Client: The target is the vacuolar H+-transporting two-sector ATPase F subunit from Actinomycetes: MGRVAVIGERDLVTGWSLAGALVCPAEDPEQVRRAWRDLGPEVTVVILTAAADRSLGSGRVGRPLTVVIPE

The starting antibody Fv, numbered sequentially along each chain, is: VH: QVQLVQSGAEVKKPGSSVKVSCKASGYTFRYAMISWVRQAPGQGLEYLGIIGPLIDQSNYNEKFKGRVTITADKSTSTAYMELSSLRSEDTAVYYCARTNLFGSASGGTLDVWGQGTMVTVSS VL: DVVMTQSPLSLPVTLGQPASISCRSSQSVLPGSIATHLYWFQQRPGQSPRRLIYKASILDSGVPDRFSGSGSGTDFTLKISRVEAEDVGVYYCMQGFQFPQTFGQGTKLEIK

Structure prediction before any mutation:
């Protein structure tokens, strides 16, 4: 029902589109924050690279669920 | 070492189904994807689809629309490919292969292959 | 689907001589992007395919340095500097950028 999005460095995340995830390449903190802000309401889970997770910090309250990939 | 071990050869009648397994070892199963590729006798390679066990999502080549199902069991580190409504042109060797997207910057698609599973469809 | 076209499809080569295999994609989605997802595989008789090269030019571990890959845009080449008997088999290029992933037709390399 909900979609999975993946945010992070392009070389680390592009392959997830092969399995149908919404891939949001982001190479620096501002790109990460823009990708996060632009997520549609259909996105229920976000996979983050470690760098993307660090860029977002703790300001993410109550939506959507996140999974951080180990480096 | 990374290894993909597939189930044994199958002989099937037209109209039936086949389910091939691919057991992975030597890496963290949920952080990589498994693709399925087939090769008819004397022919080239043809991509069937892929599963990402971490997100439990699959994607299928439209050519096989409605006939192929790819699943994974994270508890046994095993991927499965099921092909239904078999026809004689489905006779092929079916391979699983790993696409490693995390944990290694040098990985990429189809870096390790299973040994192949011959599926013969004959009337 | 991205169509990958190989030439030649049959390549008889004398032992010790060079071999060259061409691969062309029907499109490039972004400049340089297909190169980062361009792969070469070797399939020896009776065996599973083996990845030789990823990112168009990077040799996988254990691949002899007589193999090299090059190219950009839509045109890519696999070269073997001196063909050995163990190089007999079929060689495939593949793009992994756009689903479904697609292979070239294969080039059968034989010793003449």
């Amino acid at each position: 029902m909900g979609r999975v999005a993946v945010i992070g460095e392009r070389d680390l995340v592009t392959g997830w589109s092969l399995a149908g995830a919404l891939v949001c390449p982001a190479e620096d903190p501002e790109q990460v924050r823009r990708a996060w802000r632009d997520l549609g309401p259909e996105v229920t889970v976000v996979i983050l690279t470690a760098a993307a997770d660090r860029s977002l910090g703790s300001g993410r309250v109550g939506r959507p669920l996140t999974v951080v990939i180990p480096e | 070492q990374v290894q993909l071990v597939q189930s044994g050869a199958e002989v099937k009648k037209p109209g039936s189904s086949v389910k091939v397994s691919c057991k992975a070892s030597g890496y963290t199963f949920r952080y990589a994807m498994i693709s399925w590729v087939r090769q008819a006798p004397g022919q080239g390679l043809e991509y069937l689809g892929i599963i990402g066990p971490l997100i439990d999502q699959s994607n299928y080549n439209e050519k096989f629309k409605g006939r192929v199902t790819i699943t994974a069991d994270k508890s046994t580190s095993t991927a499965y490919m099921e092909l239904s409504s078999l026809r004689s042109e489905d006779t092929a060797v079916y391979y699983c292969a790993r696409t490693n997207l995390f944990g290694s910057a040098s990985g990429g698609t189809l870096d390790v292959w299973g040994q192949g599973t011959m599926v013969t469809v004959s009337s | 689907d991205v169509v990958m076209t190989q030439s030649p499809l049959s390549l008889p080569v004398t032992l010790g001589q060079p071999a060259s295999i061409s691969c062309r994609s029907s499109q490039s989605v972004l400049p340089g992007s297909i190169a980062t997802h361009l792969y070469w595989f070797q399939q020896r008789p009776g065996q599973s395919p083996r990845r030789l090269i990823y990112k168009a030019s990077i040799l996988d571990s254990g691949v002899p340095d007589r193999f090299s890959g090059s190219g950009s845009g839509t045109d890519f080449t696999l070269k073997i500097s001196r063909v050995e008997a163990e190089d007999v088999g079929v060689y495939y290029c593949m793009q992994g950028f756009q689903f479904p992933q697609t292979f070239g037709q294969g080039t059968k390399l034989e010793i003449k």

Consultant: Every structure and change in binding here is a prediction, not a measurement.

Client: Pick the word for binding with light-chain mutations L:Gly96Ile + L:Phe99Trp: stronger or weaker?

Consultant: Weaker, by prediction, than the starting design, our first reference. There, L:Phe99 rests against the target's Leu18, which L:Gly96 grazes. Enlarging both may crowd that leucine, but the variant has no reliable pose to confirm it.

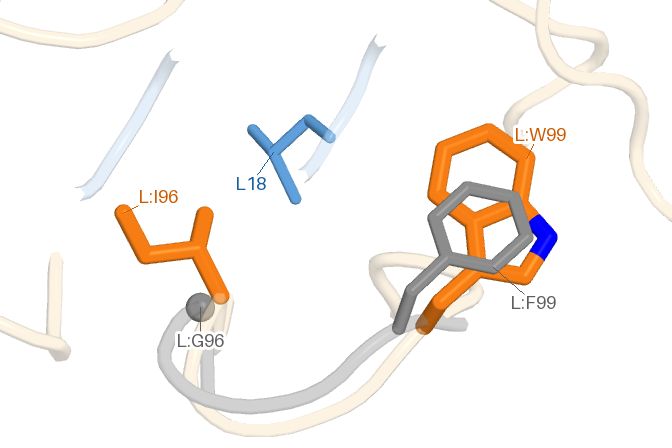
L:Gly96Ile + L:Phe99Trp beside Leu18, with old side chains gray, new ones orange and target residues blue. Throughout, dashed lines are the polar contacts of just the one model drawn; only those that persist from model to model count as bonds in the text.

Client: Is H:Gly52Asn + H:Ser58Asp, in the heavy chain, a gain or a loss?

Consultant: A predicted loss. Both original residues lightly touch target Ala19. Polar and charged groups may suit that nonpolar spot poorly, though their placement is uncertain.

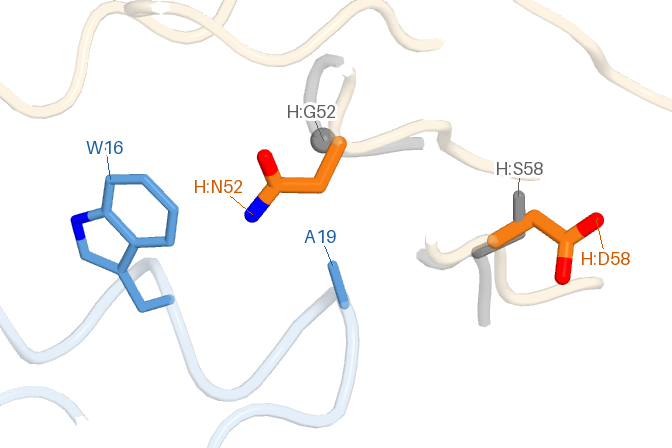
H:Gly52Asn + H:Ser58Asp near target Trp16 and Ala19.

Client: Any binding penalty from H:Ser58Thr + H:Ser104Arg?

Consultant: None; a bonus is predicted, and this becomes the reference. H:Ser104 has no lasting contact, whereas arginine reaches target Asp11 and forms a salt bridge. H:Thr58 only brushes Ala19, as serine does. Elsewhere, H:Ile50 gains contact with Ala19, H:Gln57 meets Val4 and hydrogen-bonds to Ala19's backbone, and H:Ile55 leaves Trp16. The charge pairing is a plausible cause, but neither mutation is tested alone.

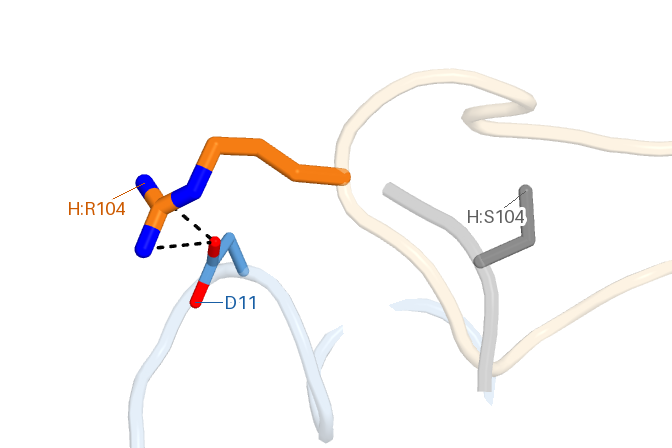
H:Ser104Arg beside target Asp11, with the old binder overlaid on the new pose.

Client: Would H:Asn59Glu + H:Gly103Ile bind weaker than the reference, or stronger?

Consultant: Far weaker, the prediction says, with no dependable pose. In the reference, H:Asn59 hydrogen-bonds to the backbone of target Leu18 and lies against Ala19, while H:Gly103 skims Leu12. Glutamate cannot donate a hydrogen bond as asparagine can, and isoleucine restricts a loop more than glycine; either could hurt.

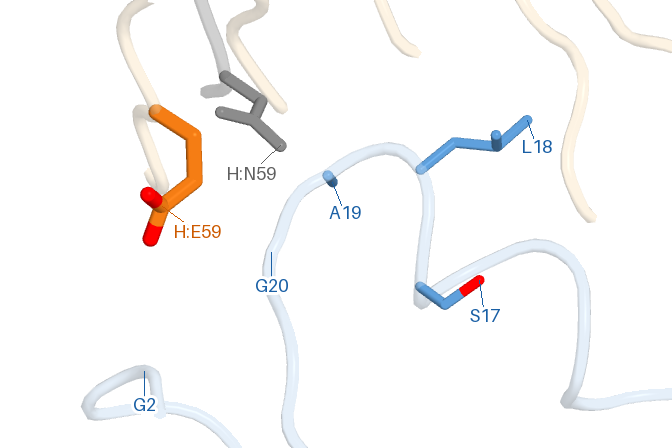
H:Asn59Glu near target Leu18, Ala19 and Gly20.

Client: How does H:Ile50Leu + H:Gly52Ala compare in affinity?

Consultant: It is predicted to outperform the reference, and replaces it. H:Ile50 contacts target Ala19; leucine covers Leu18 too. H:Ala52 lightly touches Trp16 and Ala19, where glycine has no steady contact, and H:Ile55 regains Trp16. A snugger hydrophobic fit apparently outweighs H:Gln57 losing its hold on Ala19 and H:Arg104 its packing against Asp11.

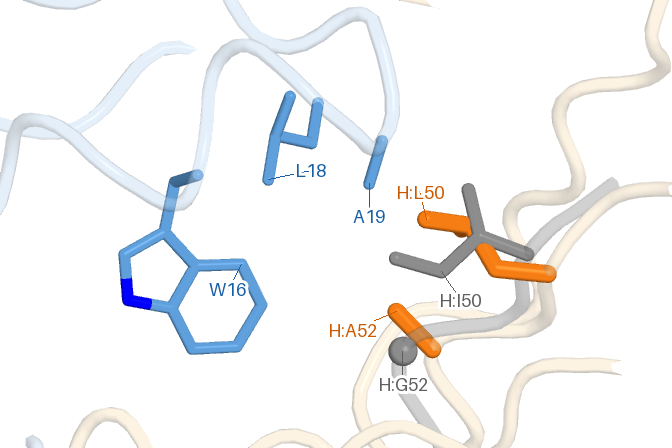
H:Ile50Leu + H:Gly52Ala with target Trp16, Leu18 and Ala19.

Client: Does H:Tyr31Met + H:Leu50Val + H:Leu101Tyr + H:Gly103Leu make the association less stable?

Consultant: Yes, far less stable, as modelled. Three packing residues change together: H:Tyr31 on target Pro70, H:Leu50 on Leu18 and Ala19, and H:Leu101 on Gly15 and Trp16. H:Gly103 has no regular partner. Without a trustworthy pose, the damage cannot be apportioned.

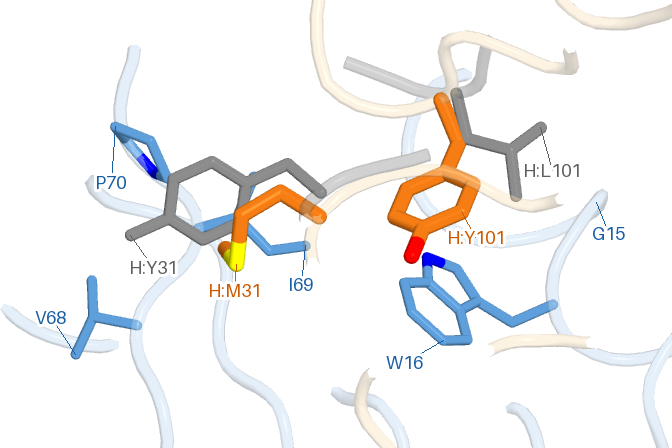
H:Leu101Tyr + H:Tyr31Met near target Gly15, Trp16 and Pro70.

Client: Stronger or weaker with H:Met33Leu + H:Ala52Trp + L:His37Gln + L:Gly96Trp?

Consultant: Much weaker, by prediction. In the reference, H:Met33 sits against target Trp16 and Ala19, which H:Ala52 grazes; L:His37 meets Thr14, and L:Gly96 brushes Leu18. Adding two tryptophans while altering existing contacts may disrupt the fit, but the new arrangement is unresolved.

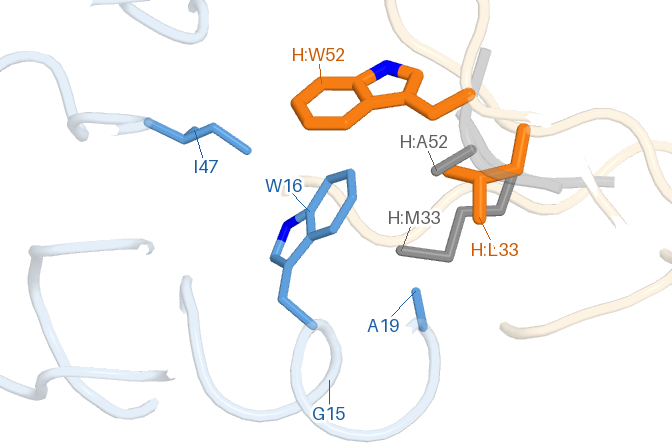
H:Ala52Trp + H:Met33Leu around target Trp16, Ala19 and Ile47.

Client: Is H:Gln57Met + H:Asn59Tyr a gain or a loss?

Consultant: A large computed loss. H:Gln57 normally touches target Val4, and H:Asn59 bonds to Leu18's backbone. Tyrosine is probably too long to reproduce that bond, although no credible pose emerges and methionine may contribute.

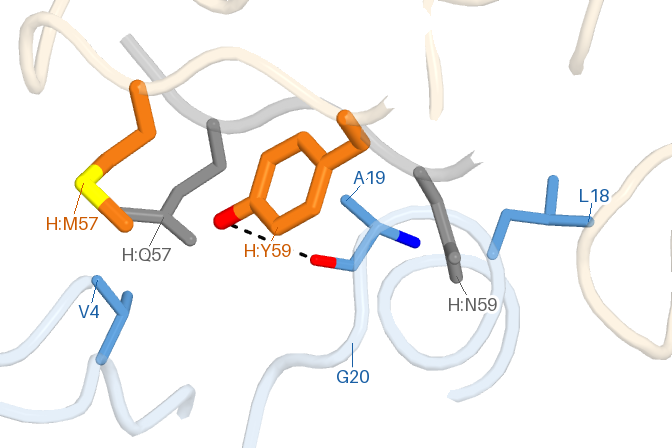
H:Gln57Met + H:Asn59Tyr near target Val4, Leu18 and Ala19.

Client: Any penalty from H:Gln57Leu + H:Gly108Asn + L:Val29Leu + L:Gln101Ile?

Consultant: None; predicted binding improves, and all four enter the reference. H:Leu57 keeps glutamine's contact with target Val4 and adds Ala19, while L:Ile101 takes over against Leu18. Both put hydrocarbon in place of a polar amide beside nonpolar residues, which may explain the gain. The other two positions make no steady target contact before or after. Trp16 also trades H:Ile55 for H:Ala52 as a packing partner.

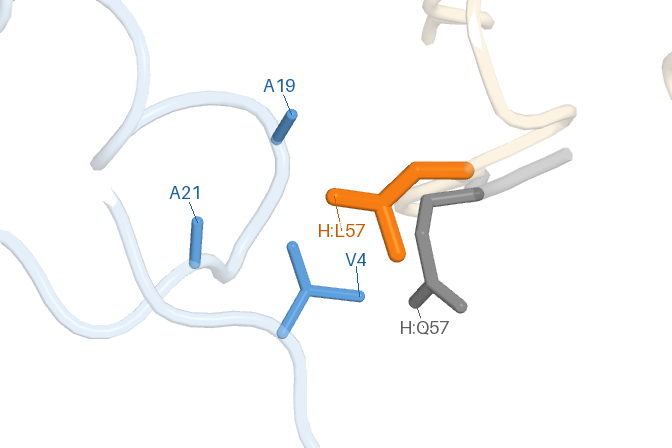
H:Gln57Leu with target Val4, Ala19 and Ala21.

Client: Would H:Ala52Trp + H:Arg104Leu bind weaker or stronger?

Consultant: Weaker is the expectation. H:Trp52 retains target Trp16 and reaches Ile47, but H:Ile55 loses Ile47, so the ring may merely displace a neighbor. H:Arg104 grazes Asp11, Leu12 and Glu71 in this reference; leucine grazes only Leu12 and removes a positive charge near two acidic residues.

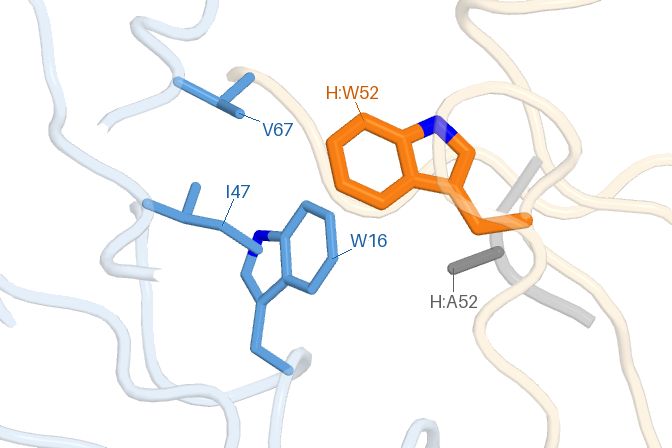
H:Ala52Trp beside target Trp16, Ile47 and Val67.

Client: How does the affinity of H:Leu57Phe + H:Ser106Gly compare?

Consultant: It falls far short of the reference in the prediction. H:Phe57 keeps target Ala19 but loses Val4, while H:Gly106 skims Asp11 just as serine does. Although L:His37 gains packing on Thr14, H:Met33 loses Trp16, and H:Asn59 loses both Ala19 and its bond to Leu18. The rigid ring may unsettle the surrounding interface.

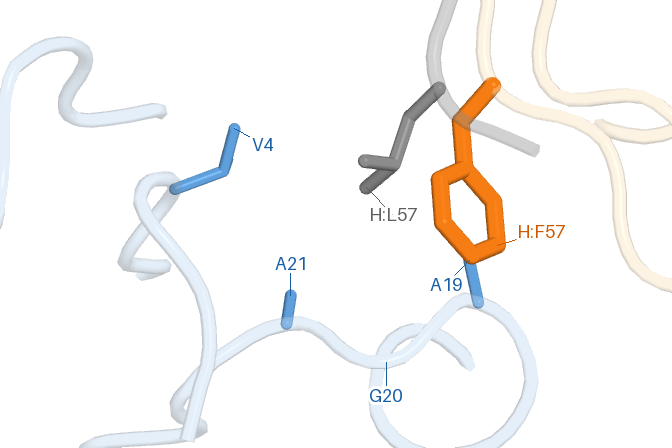
H:Leu57Phe near target Val4, Ala19, Gly20 and Ala21.

Client: Does H:Leu101Val + H:Phe102Gly destabilize the association?

Consultant: No, the modelled association becomes more stable, and both mutations are kept. H:Val101 preserves leucine's contacts with target Gly15 and Trp16, while H:Gly102 gives up most of phenylalanine's contact with Pro70. The contacts don't explain the gain; perhaps a slimmer loop settles more easily.

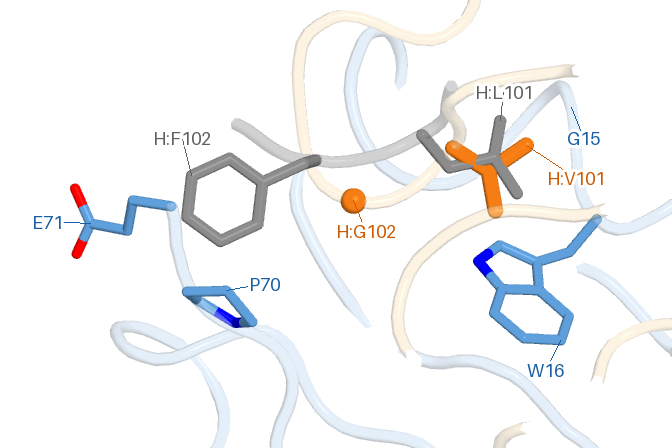
H:Leu101Val + H:Phe102Gly with target Gly15, Trp16, Pro70 and Glu71.

Client: Which word fits H:Ile55Trp + H:Ala105Arg: stronger or weaker?

Consultant: Weaker, as computed. H:Trp55 keeps target Val4 and exchanges Ile47 for Val45 and Val67, while H:Leu57 gains Trp16. However, H:Arg105 lacks alanine's backbone-to-backbone hydrogen bond with Asp11, making no steady contact, and H:Arg104 loses its packing on Leu12. Placing arginine near an acid does not guarantee a salt bridge.

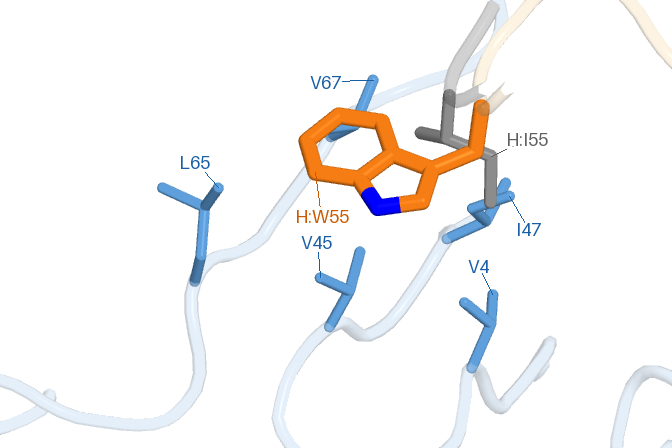
H:Ile55Trp among target Val4, Val45, Ile47 and Val67.

Client: Gain or loss for H:Asn59Met + H:Gly102Tyr?

Consultant: A large predicted loss. H:Met59 still touches target Ala19 but lacks the hydrogen bond to Leu18; H:Leu57 also leaves Val4, while H:Ile55 gains Trp16. H:Tyr102 turns glycine's faint touch on Pro70 into packing against Pro70 and Glu71, and bonds to Glu71's backbone. These additions apparently cannot replace the asparagine's bond, though the tyrosine's bulk could itself be costly.

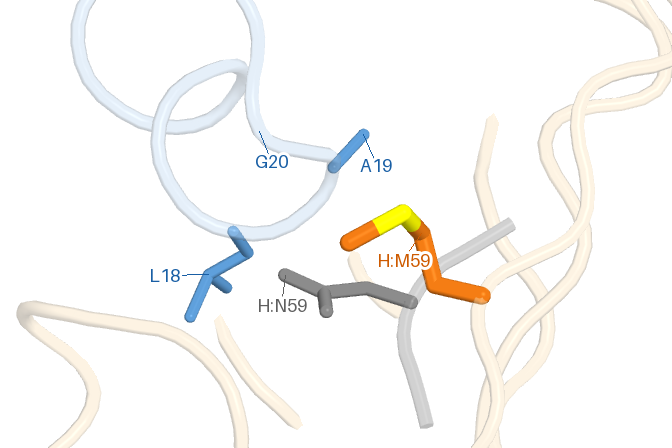
H:Asn59Met beside target Leu18, Ala19 and Gly20.

Client: Any penalty from L:His37Ser + L:Gly96Trp?

Consultant: None predicted, and no bonus either, so the reference stands. L:Ser37 drops histidine's light contact with target Thr14. L:Trp96 covers Thr14, Gly15 and Leu18, where glycine just brushes Leu18. Tryptophan can therefore fit here, perhaps because serine makes room, but the extra contact brings no net benefit.

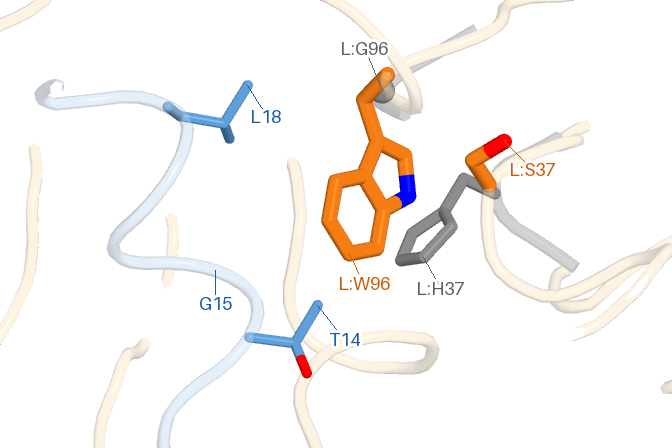
L:His37Ser + L:Gly96Trp near target Thr14, Gly15 and Leu18.

Client: Which design comes out best overall?

Consultant: The one carrying H:Ile50Leu + H:Gly52Ala + H:Gln57Leu + H:Ser58Thr + H:Leu101Val + H:Phe102Gly + H:Ser104Arg + H:Gly108Asn + L:Val29Leu + L:Gln101Ile. Its interface is confidently modelled, and its predicted binding is far better than the start's: VH: QVQLVQSGAEVKKPGSSVKVSCKASGYTFRYAMISWVRQAPGQGLEYLGLIAPLIDLTNYNEKFKGRVTITADKSTSTAYMELSSLRSEDTAVYYCARTNVGGRASGNTLDVWGQGTMVTVSS VL: DVVMTQSPLSLPVTLGQPASISCRSSQSLLPGSIATHLYWFQQRPGQSPRRLIYKASILDSGVPDRFSGSGSGTDFTLKISRVEAEDVGVYYCMQGFQFPITFGQGTKLEIK

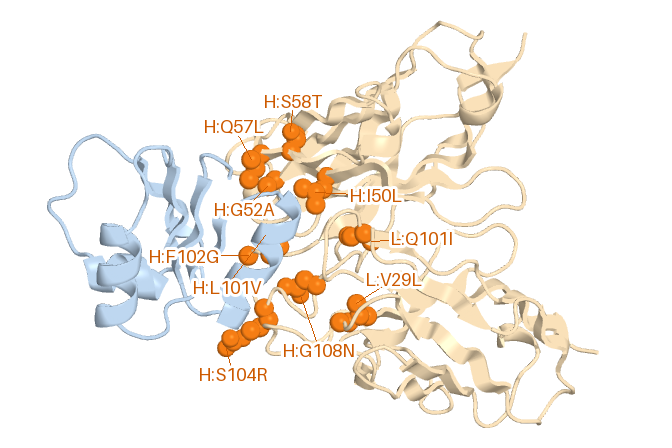
The final complex, target pale blue and binder pale orange, with side chains that differ from the start as orange spheres.

Client: What does this target want from a binder?

Consultant: The predictions favor closely fitted hydrophobic side chains around the target's helical Gly15, Trp16, Leu18 and Ala19, supplied by H:Met33, H:Leu50, H:Ala52, H:Val101, L:Phe99 and L:Ile101. Aliphatic H:Leu54, H:Ile55 and H:Leu57 extend that patch onto strand residues Val4, Ile47 and Val67, while H:Tyr31 covers Ile69 and Pro70.

They also favor specific polar anchors: H:Asn59 bonded to Leu18's backbone, and Asp11 held by both a salt bridge from H:Arg104 and a backbone bond from H:Ala105.

Because mutations come in groups, individual blame is an inference. Still, every variant replacing H:Asn59 or H:Gly103 fares far worse, and those putting aromatic rings in place of H:Ala52, H:Ile55 or H:Leu57 all lose ground. The predictions favor modest nonpolar adjustments that preserve the anchors over added bulk.